# Side-chain recognition between a minibinder and a BNR repeat protein

The starting design is a helical minibinder of 91 residues that lies against strands and loops of its target, a BNR repeat-containing family member from Peptostreptococcaceae. All structures and binding outcomes described here come from computation, not experiment.

Target sequence: MGFINEIRTVIRKSSGDILVFYINEKRLFLREFIKNEGWNNEKQIINNVVDNQFNIQIDDEDNIYGIANIENGKIVYIYTDENKDIKYKKLFDYNNEKYILINPHVIKKKSNVYIIYYIQDVRDTRIWAIFSHYFDGEKWSESSIDFIVSYPVVNPFFINFSSDNLNIFYFNKVNEVEEIYLSRFNSLNKFWTEPEQLTSTNNKKIYLNVLQDDMNFYHITWSEFVNENLVVKYMNGYLKDSFKSKSDVVSLSEKSNCSFPTLIKTGKTLWNVWTQMNKLYNCYSFDNGKTWSEVNLDNKSIDINFIRYKFRSNNIDDLKNFKLDTTFGTSYPKISFIGFENIRKDG

Starting binder sequence: GLVEKIKKYIKENKFKKVMYYVFKKDFSKEEADEIVKSLKEQAEKLMADAKKNKLKKEYLLQAIDIMMSIYYKHGKSTEELEKLKKEVQAQ

Backbone model:
Amino acid sequence: MGFINEIRTVIRKSSGDILVFYINEKRLFLREFIKNEGWNNEKQIINNVVDNQFNIQIDDEDNIYGIANIENGKIVYIYTDENKDIKYKKLFDYNNEKYILINPHVIKKKSNVYIIYYIQDVRDTRIWAIFSHYFDGEKWSESSIDFIVSYPVVNPFFINFSSDNLNIFYFNKVNEVEEIYLSRFNSLNKFWTEPEQLTSTNNKKIYLNVLQDDMNFYHITWSEFVNENLVVKYMNGYLKDSFKSKSDVVSLSEKSNCSFPTLIKTGKTLWNVWTQMNKLYNCYSFDNGKTWSEVNLDNKSIDINFIRYKFRSNNIDDLKNFKLDTTFGTSYPKISFIGFENIRKDG
Amino acid sequence: GLVEKIKKYIKENKFKKVMYYVFKKDFSKEEADEIVKSLKEQAEKLMADAKKNKLKKEYLLQAIDIMMSIYYKHGKSTEELEKLKKEVQAQ
């Protein structure tokens, strides 16, 4: 079994202070960069975390919340306490002799809480369930979003809100190849819609990445096998009651082993950044994905170790200048996002 | 009880609900055999229309997948079901 998720998390508070969450030797650590003080010493938050299985968010009041998968079948909730210290508490148990749980996510909107994860019965390794737990402000309910065929590799899902409706984008196999699916939480009857298939290219796919633009507009990229090569693909569309594709599926890269395509918008420029042979390549669009530049090598990626980050921010300058979920960057202590043109200096 | 509820979902082609219970609950061999029998009966009905009807084809594939999941959990060979799935997919 393989899962594609080896990622650290960077969060910028409204003040500009930076939090970095990462795993070292099964321990979740936090480092803080505080304006005029610099980086503090790392703090251990949680012990015995299974394989980088954590997800961290920030609310509108700069409070941290999150979820982690702990050894021996424990799921914990991470939160900011009254003293602005980051703590955790047990959320639920699962039988880890019968089940494998991966990719846990938590997201909140107002008084509602959503927990979403992949779960597999060890007796049937062909399929994964996507389960959700929903708190409506008074009580919890549980449902399945879908059952997917995902072997030998499991790709992460992507969740986001369109107004008050939560969306999930994910891969599922049709005729032995991955296609992109969308399901949405229906606030009226409190369950997930029948999945909608978004692609029908009939080629194997890997490395899904989804970027929400303004309102209900979405950019979607993945790597697709075309004649034994991984090619970066792109499409976009508008989400209302269903997904309305606004572009054809286009190829952005040459036929090479192009991995981890990642969408980043800086100002009006949309970037697609991916890896080839331990270097970052990109192309960009000035017209929101209608036309794209030629492929470029990012010279800043040559002969360095770069890693993947999730990025979340309440900082007003970031919100004006960037739209991204995931990016590539250099390592602590000088964390700098690379692979695209950075309009502003990183902290 | 629960087995009869599952049989009703099967007849209504509500296979995601069926799969949820098959995933979540432990069934005895006798209970599993009842569920599989119901799935086989429904699959036979679906097969008659699957060549001409995309929705019926999708339902048939879901029924086969559920039977395979039950077989995997009870240590039974899925070879015949895998062959059937491929034949349906090729239509």
């Amino acid at each position: 079994m393989g899962f594609i998720n080896e990622i650290r998390t960077v969060i910028r508070k409204s003040s500009g202070d930076i939090l970095v969450f990462y795993i070292n030797e099964k321990r979740l650590f936090l480092r803080e960069f505080i304006k005029n003080e610099g980086w503090n010493n790392e703090k251990q938050i949680i012990n015995n975390v299974v394989d980088n299985q954590f997800n961290i968010q920030i609310d509108d009041e700069d409070n941290i919340y999150g979820i982690a998968n702990i050894e021996n079948g424990k799921i914990v909730y991470i939160y900011t306490d009254e003293n602005k210290d980051i703590k955790y508490k047990k959320l639920f148990d699962y039988n880890n002799e019968k089940y494998i749980l991966i990719n846990p996510h938590v997201i909140k909107k107002k008084s509602n809480v959503y927990i979403i994860y992949y779960i597999q019965d060890v007796r049937d390794t062909r399929i994964w369930a996507i389960f959700s737990h929903y708190f409506d402000g008074e009580k919890w309910s549980e449902s399945s979003i879908d059952f997917i065929v995902s072997y030998p590799v499991v790709n992460p899902f992507f969740i986001n809100f369109s107004s008050d409706n939560l969306n999930i984008f994910y891969f599922n196999k049709v005729n032995e190849v991955e296609e992109i699916y969308l399901s949405r939480f229906n606030s009226l009857n409190k369950f997930w819609t029948e999945p909608e298939q978004l692609t029908s290219t009939n080629n194997k796919k890997i490395y899904l990445n989804v970027l929400q633009d303004d309102m209900n507009f979405y950019h979607i990229t993945w790597s697709e096998f075309v004649n034994e090569n991984l090619v970066v693909k792109y499409m976009n569309g508008y989400l209302k009651d269903s997904f309305k594709s606004k572009s054809d599926v286009v190829s952005l890269s040459e036929k090479s082993n192009c991995s981890f395509p990642t969408l980043i918008k800086t100002g009006k420029t949309l970037w697609n950044v991916w890896t080839q042979m331990n270097k970052l390549y990109n192309c960009y669009s000035f017209d929101n994905g209608k036309t794209w530049s030629e492929v470029n090598l990012d010279n800043k990626s040559i002969d360095i170790n770069f890693i993947r980050y999730k990025f979340r921010s309440n900082n007003i300058d970031d919100l004006k200048n960037f739209k991204l979920d995931t990016t590539f960057g250099t390592s602590y202590p000088k964390i700098s996002f690379i692979g695209f043109e950075n309009i502003r200096k990183d902290g | 009880g629960l087995v009869e509820k599952i049989k009703k979902y099967i007849k209504e082609n509500k296979f995601k609900k069926v799969m949820y219970y098959v995933f979540k609950k432990d069934f005895s061999k006798e209970e599993a055999d009842e569920i599989v029998k119901s799935l086989k009966e429904q699959a036979e009905k679906l097969m008659a229309d699957a060549k001409k009807n995309k929705l019926k084809k999708e339902y048939l594939l879901q029924a086969i997948d559920i039977m395979m999941s039950i077989y995997y959990k009870h240590g039974k060979s899925t070879e015949e079901l895998e062959k059937l799935k491929k034949e349906v997919q090729a239509q």

Binder helix 2 supplies a hydrophobic face: Met19 rests on target Ile127 and Phe147, and Phe23 sits among target Tyr99, Ile119, Gln120, Ala129, Phe131 and Phe147. Nearby, binder Lys16 and Lys24 pair with target Asp146 and Glu142, respectively. The binder's Asp26 loop and helix 4 meet a charged region formed by target Lys98, Asp121, Arg123, Asp124 and Arg126.

Each mutant is made from the running best, initially this design, and compared with it.

## Tyr72→Lys

With Tyr72→Lys in helix 4, the design is more likely to bind, by the model, and becomes the running best. Lysine lies against target Asp124 and Arg126 as tyrosine did, while binder Asp65 gains a backbone hydrogen bond to Arg126. That bond, or attraction to Asp124, may outweigh the cost of a positive charge beside the arginine.

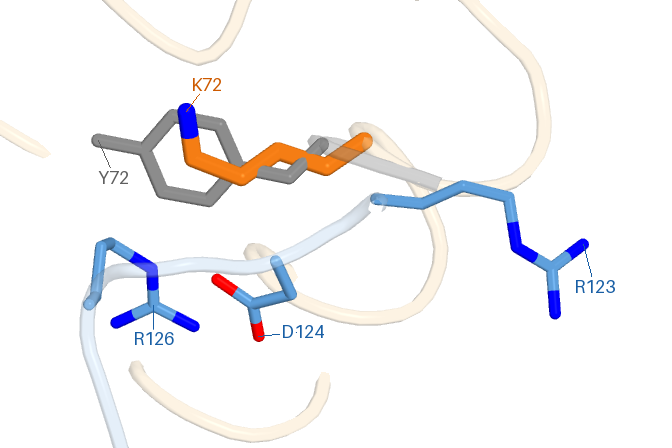
Tyr72→Lys, with the old side chain in gray, the new one in orange, and target Arg123, Asp124 and Arg126 in blue. Here and below, any dashes link polar atoms that lie close in one sampled model; the description keeps to bonds found in a majority of the models.

## Asp26→Arg and Lys73→Glu

Two charge reversals, Asp26→Arg in the loop and Lys73→Glu in helix 4, make binding far less likely in the model. Asp26 formed salt bridges with target Lys98 and Arg123, and Lys73 with target Asp121. The mutant cannot be placed reliably on the target. Repulsion from those former partners is plausible, but neither mutation can be blamed individually.

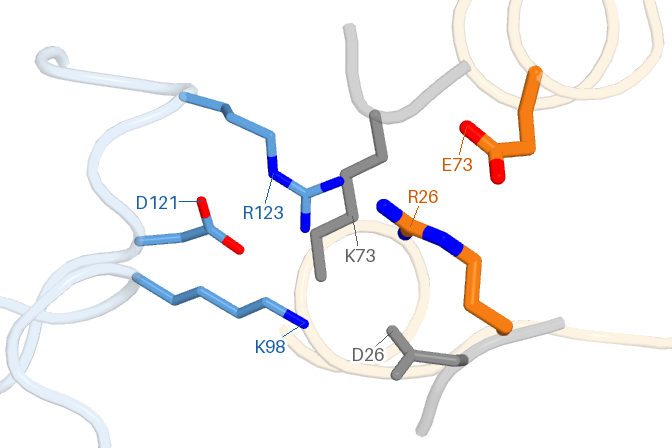
Asp26→Arg and Lys73→Glu, with target Lys98, Asp121 and Arg123.

## Met19→Ser and Asp65→Glu

The mutant combining Met19→Ser in helix 2 with Asp65→Glu in helix 4 is predicted to be far less likely to bind. No dependable pose emerges. Serine is probably too small and polar to cover target Ile127 and Phe147, and the longer glutamate may disturb the pairing with target Arg126. Either or both could be responsible.

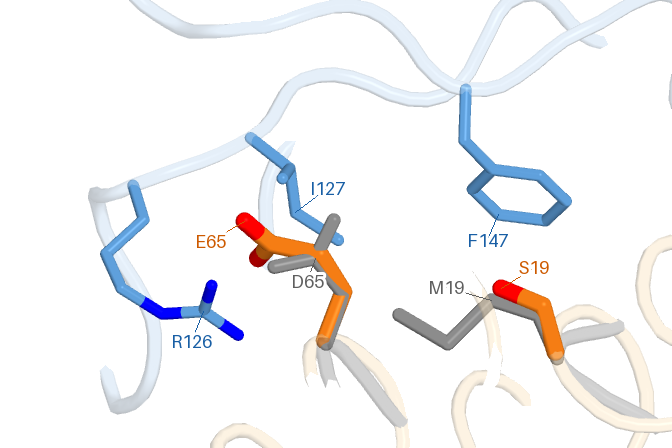
Met19→Ser and Asp65→Glu laid onto the earlier pose, with target Arg126, Ile127 and Phe147.

## Phe23→Tyr and Ser69→Thr

By the model, Phe23→Tyr in helix 2 together with Ser69→Thr in helix 4 leaves the design far less likely to bind. Its position on the target becomes uncertain. One mutation adds a hydroxyl to a ring in a largely nonpolar pocket; the other adds a methyl to a side chain that hydrogen-bonded to target Asp124. This mutant does not separate their effects.

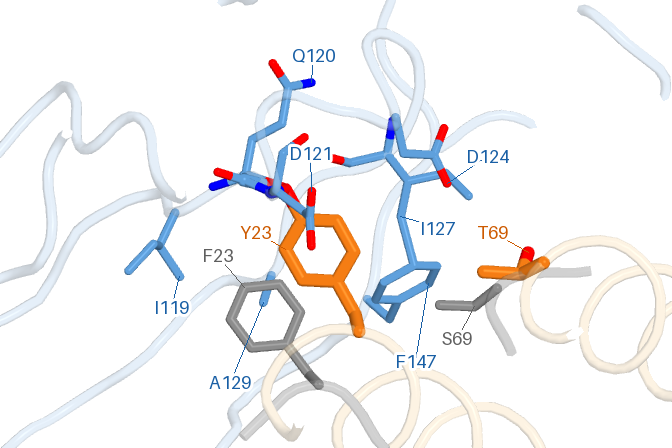
Phe23→Tyr and Ser69→Thr, with target residues including Ile119, Asp124, Ala129 and Phe147.

## Phe23→Trp

Enlarging the ring through Phe23→Trp makes predicted binding less likely. Tryptophan touches the same target residues as phenylalanine, so the contacts alone do not explain the decline. The larger ring may fit the space less comfortably.

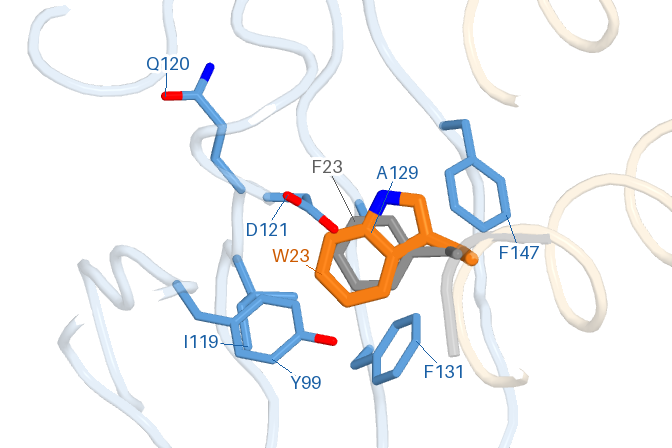
Phe23→Trp among target residues including Tyr99, Ile119, Phe131 and Phe147.

## Phe23→Tyr

On its own, Phe23→Tyr gives a mutant that the model finds less likely to bind. The residue gains contact with target Ile127 and a backbone hydrogen bond to Tyr99, but stops packing against Tyr99, Ile119 and Phe131. Binder Tyr20 also reaches target Ser143. Accommodating the hydroxyl seems to unseat the ring. The decline is milder than in the double mutant, suggesting that Ser69→Thr added to the damage there.

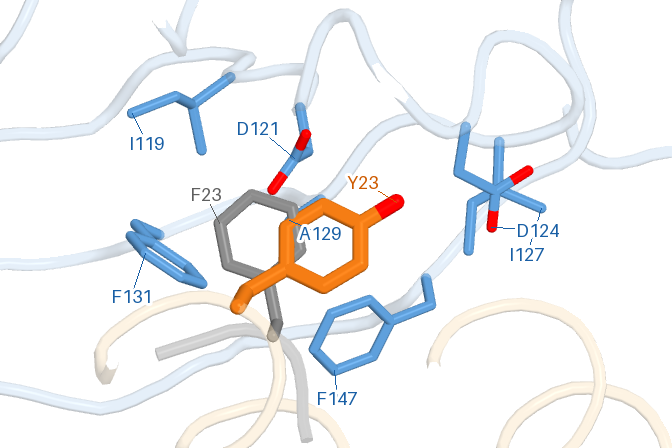
Phe23→Tyr, with target residues including Ile119, Ile127, Phe131 and Phe147.

## Lys73→Leu

The helix 4 mutant Lys73→Leu is less likely to bind, by the model. Leucine still touches target Arg123, now without a like charge, but the salt bridge to target Asp121 disappears and the binder shifts. Binder Lys54 and Leu55 find new contacts, while Tyr20 leaves target Phe131, Phe23 leaves Asp121, and Asp65 loses its backbone hydrogen bond to target Arg126. The bridge may help hold the binder in register.

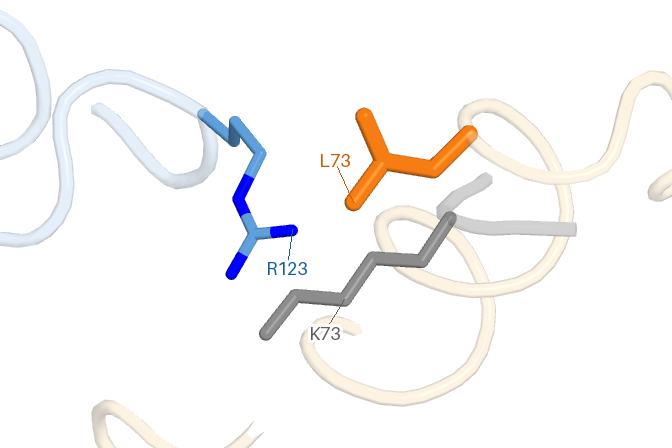
Lys73→Leu beside target Arg123, with the old binder laid onto the new pose.

## Lys16→Leu

After Lys16→Leu in helix 2, the model rates binding far less likely. Lysine paired with target Asp146 and leaned on Pro195, whereas the mutant has no trustworthy pose. Leucine cannot form that salt bridge, which may be an important anchor in this design.

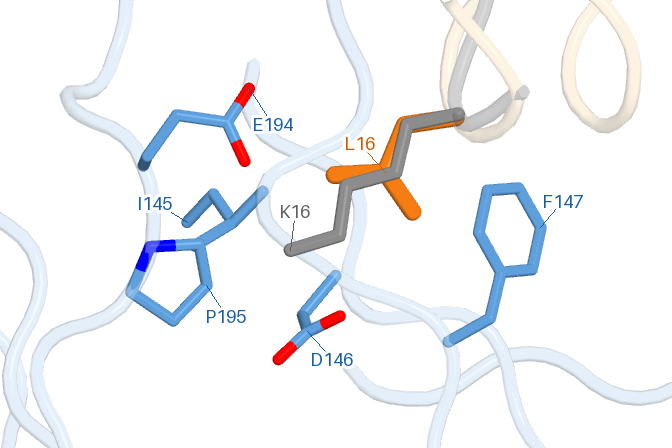
Lys16→Leu laid onto the earlier pose, with target residues including Asp146, Glu194 and Pro195.

## Met19→Trp

Met19→Trp in helix 2 yields a design more likely to bind, by the model, and joins Lys72 in the running best. Tryptophan keeps methionine's target partners, Ile127 and Phe147, although binder Phe23 loses touch with target Asp121. The broad indole probably covers this hydrophobic patch more fully.

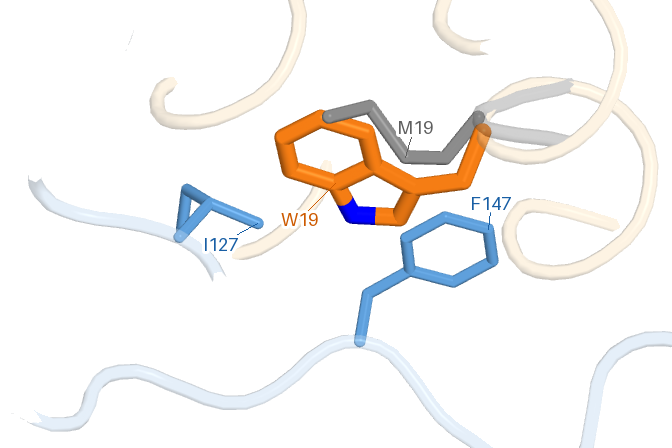
Met19→Trp beside target Ile127 and Phe147.

## Lys73→Trp

Binding is predicted to be less likely with Lys73→Trp. The ring lies against target Asp121 and Arg123 but cannot form lysine's salt bridge, and binder Asp26 loses its own bridge to Arg123. Binder Phe23 regains Asp121 and Ser69 hydrogen-bonds to target Arg126, apparently without making up the loss. As with leucine, packing seems a poor substitute for the charge.

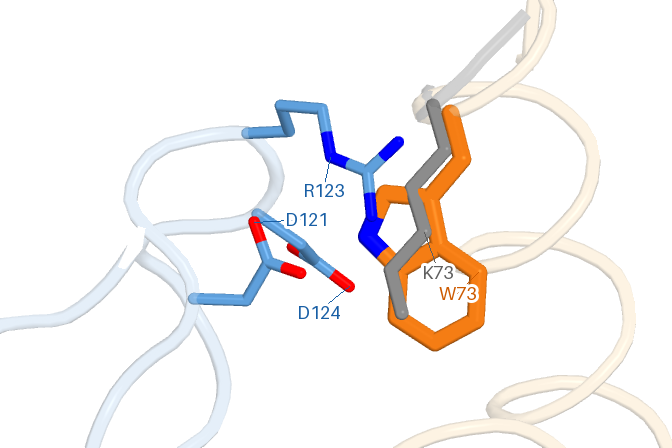
Lys73→Trp, with target Asp121, Arg123 and Asp124.

## Phe23→Leu

The model judges the Phe23→Leu mutant far less likely to bind. Leucine retains target Tyr99 and Phe131 but no longer reaches Ile119, Gln120, Ala129 or Phe147. The smaller side chain presumably leaves much of the pocket empty.

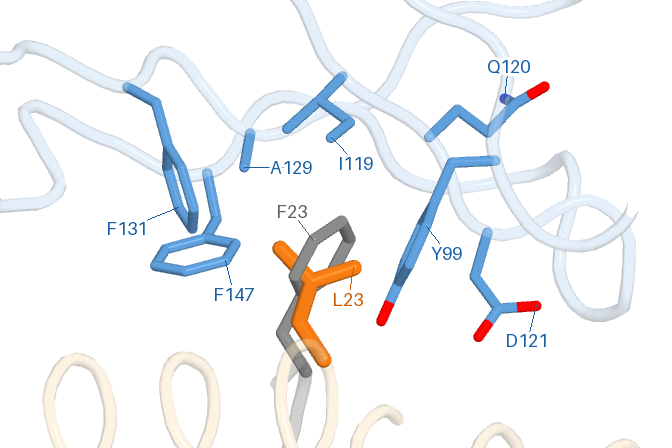
Phe23→Leu, with target residues including Tyr99, Ile119, Ala129, Phe131 and Phe147.

## Phe23→Tyr again

Repeated with Trp19 present, Phe23→Tyr makes the design far less likely to bind, by the model. Tyrosine adds contacts with target Asp121 and Ile127, including a hydrogen bond to the Ile127 backbone, but again gives up packing against Tyr99. The contacts do not explain the size of the drop, though burying a hydroxyl may cost more than the new bond returns.

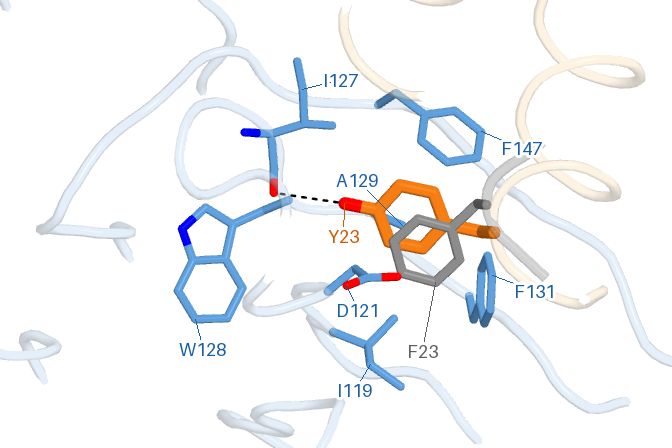
Phe23→Tyr, with target residues including Asp121, Ile127, Trp128 and Phe147.

## Lys16→Leu and Glu58→Lys

Pairing Lys16→Leu in helix 2 with Glu58→Lys in helix 4 makes predicted binding more likely, and both pass into the running best. Lys16, which by now hydrogen-bonds to the backbone of target Ile145, gives way to a leucine resting on target Pro195. Glu58 had no lasting target contact, whereas Lys58 forms a salt bridge with target Glu194. Binder Gln89 also meets target Asn175.

The new bridge may compensate for losing Lys16. However, the earlier Lys16→Leu mutant also lacked Trp19, so the gain cannot be assigned to Lys58 alone.

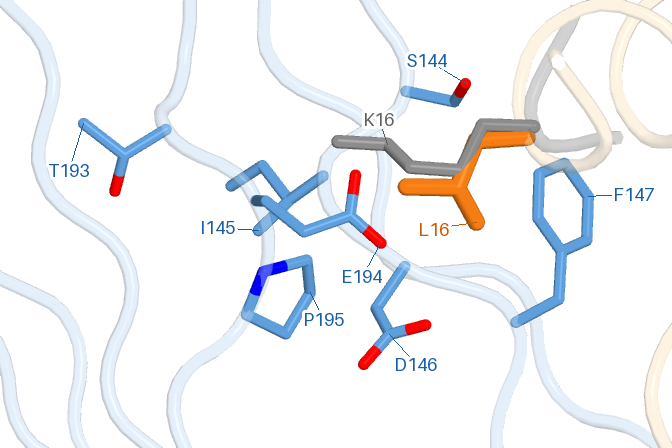
Lys16→Leu, with target residues including Ile145, Asp146, Glu194 and Pro195.

## Lys85→Leu

With Lys85→Leu in helix 5, the design is less likely to bind, by the model. The mutation removes a positive charge near target Arg126, and leucine finds no consistent partner. Relieving that repulsion might be expected to help, so the contacts leave this outcome unexplained.

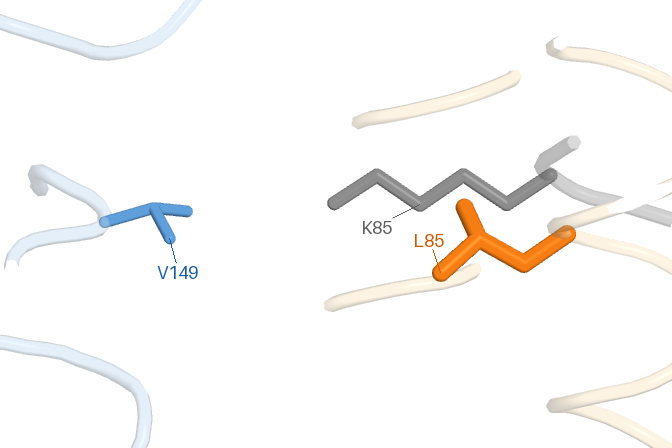
Lys85→Leu, shown with target Val149.

## Asp26→Trp and Lys85→Trp

Introducing Asp26→Trp in the loop and Lys85→Trp in helix 5 makes binding far less likely in the model. The mutant has no well-defined placement. Losing the Asp26 bridges to target Lys98 and Arg123 is a plausible cause, but added bulk or the loss of Lys85 may contribute.

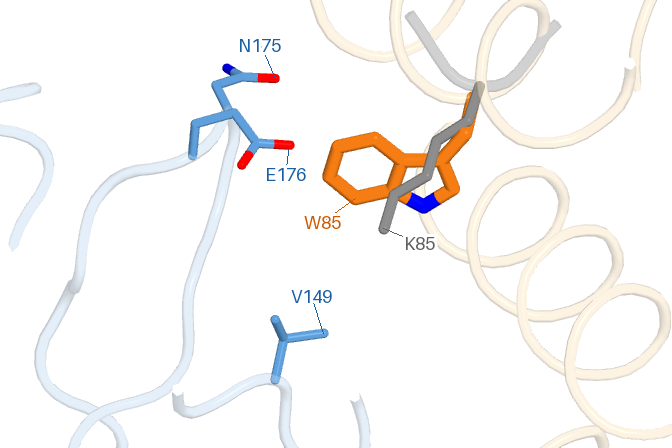
Lys85→Trp laid onto the earlier pose, with target Val149, Asn175 and Glu176.

## The resulting design and the target's preferences

The best design overall carries Lys16→Leu, Met19→Trp, Glu58→Lys and Tyr72→Lys. By the model, it is far more likely to bind than the starting design, and its interface is predicted with confidence.

Final binder sequence: GLVEKIKKYIKENKFLKVWYYVFKKDFSKEEADEIVKSLKEQAEKLMADAKKNKLKKKYLLQAIDIMMSIYKKHGKSTEELEKLKKEVQAQ

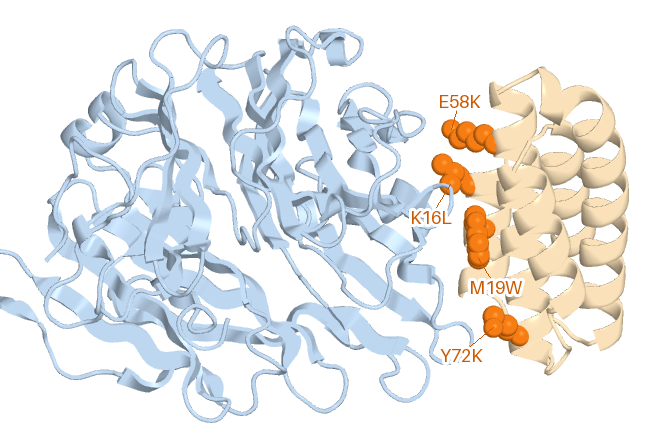
The final complex, with the target in pale blue, the binder in pale orange and the side chains that differ from the start as orange spheres.

The predictions favor an aromatic core on binder helix 2: phenylalanine at 23 in the pocket around target Ile119, Ala129 and Phe131, and tryptophan at 19 over target Ile127 and Phe147. Around it they favor complementary charges, with binder Asp26 facing target Lys98 and Arg123, Asp65 facing Arg126, and Lys73 facing Asp121. Lysine is also preferred at binder positions 72 and 85, and serine at 69, while Leu16 and Lys58 are supported only together and alongside Trp19.

The changes to avoid, by these predictions, are a smaller, larger or more polar side chain at 23, a hydrophobic replacement for Lys73 or Lys85, and Leu16 without its accompanying mutations. Replacing Asp26 or Asp65, or shrinking residue 19, also looks unfavorable, although that evidence comes only from double mutants.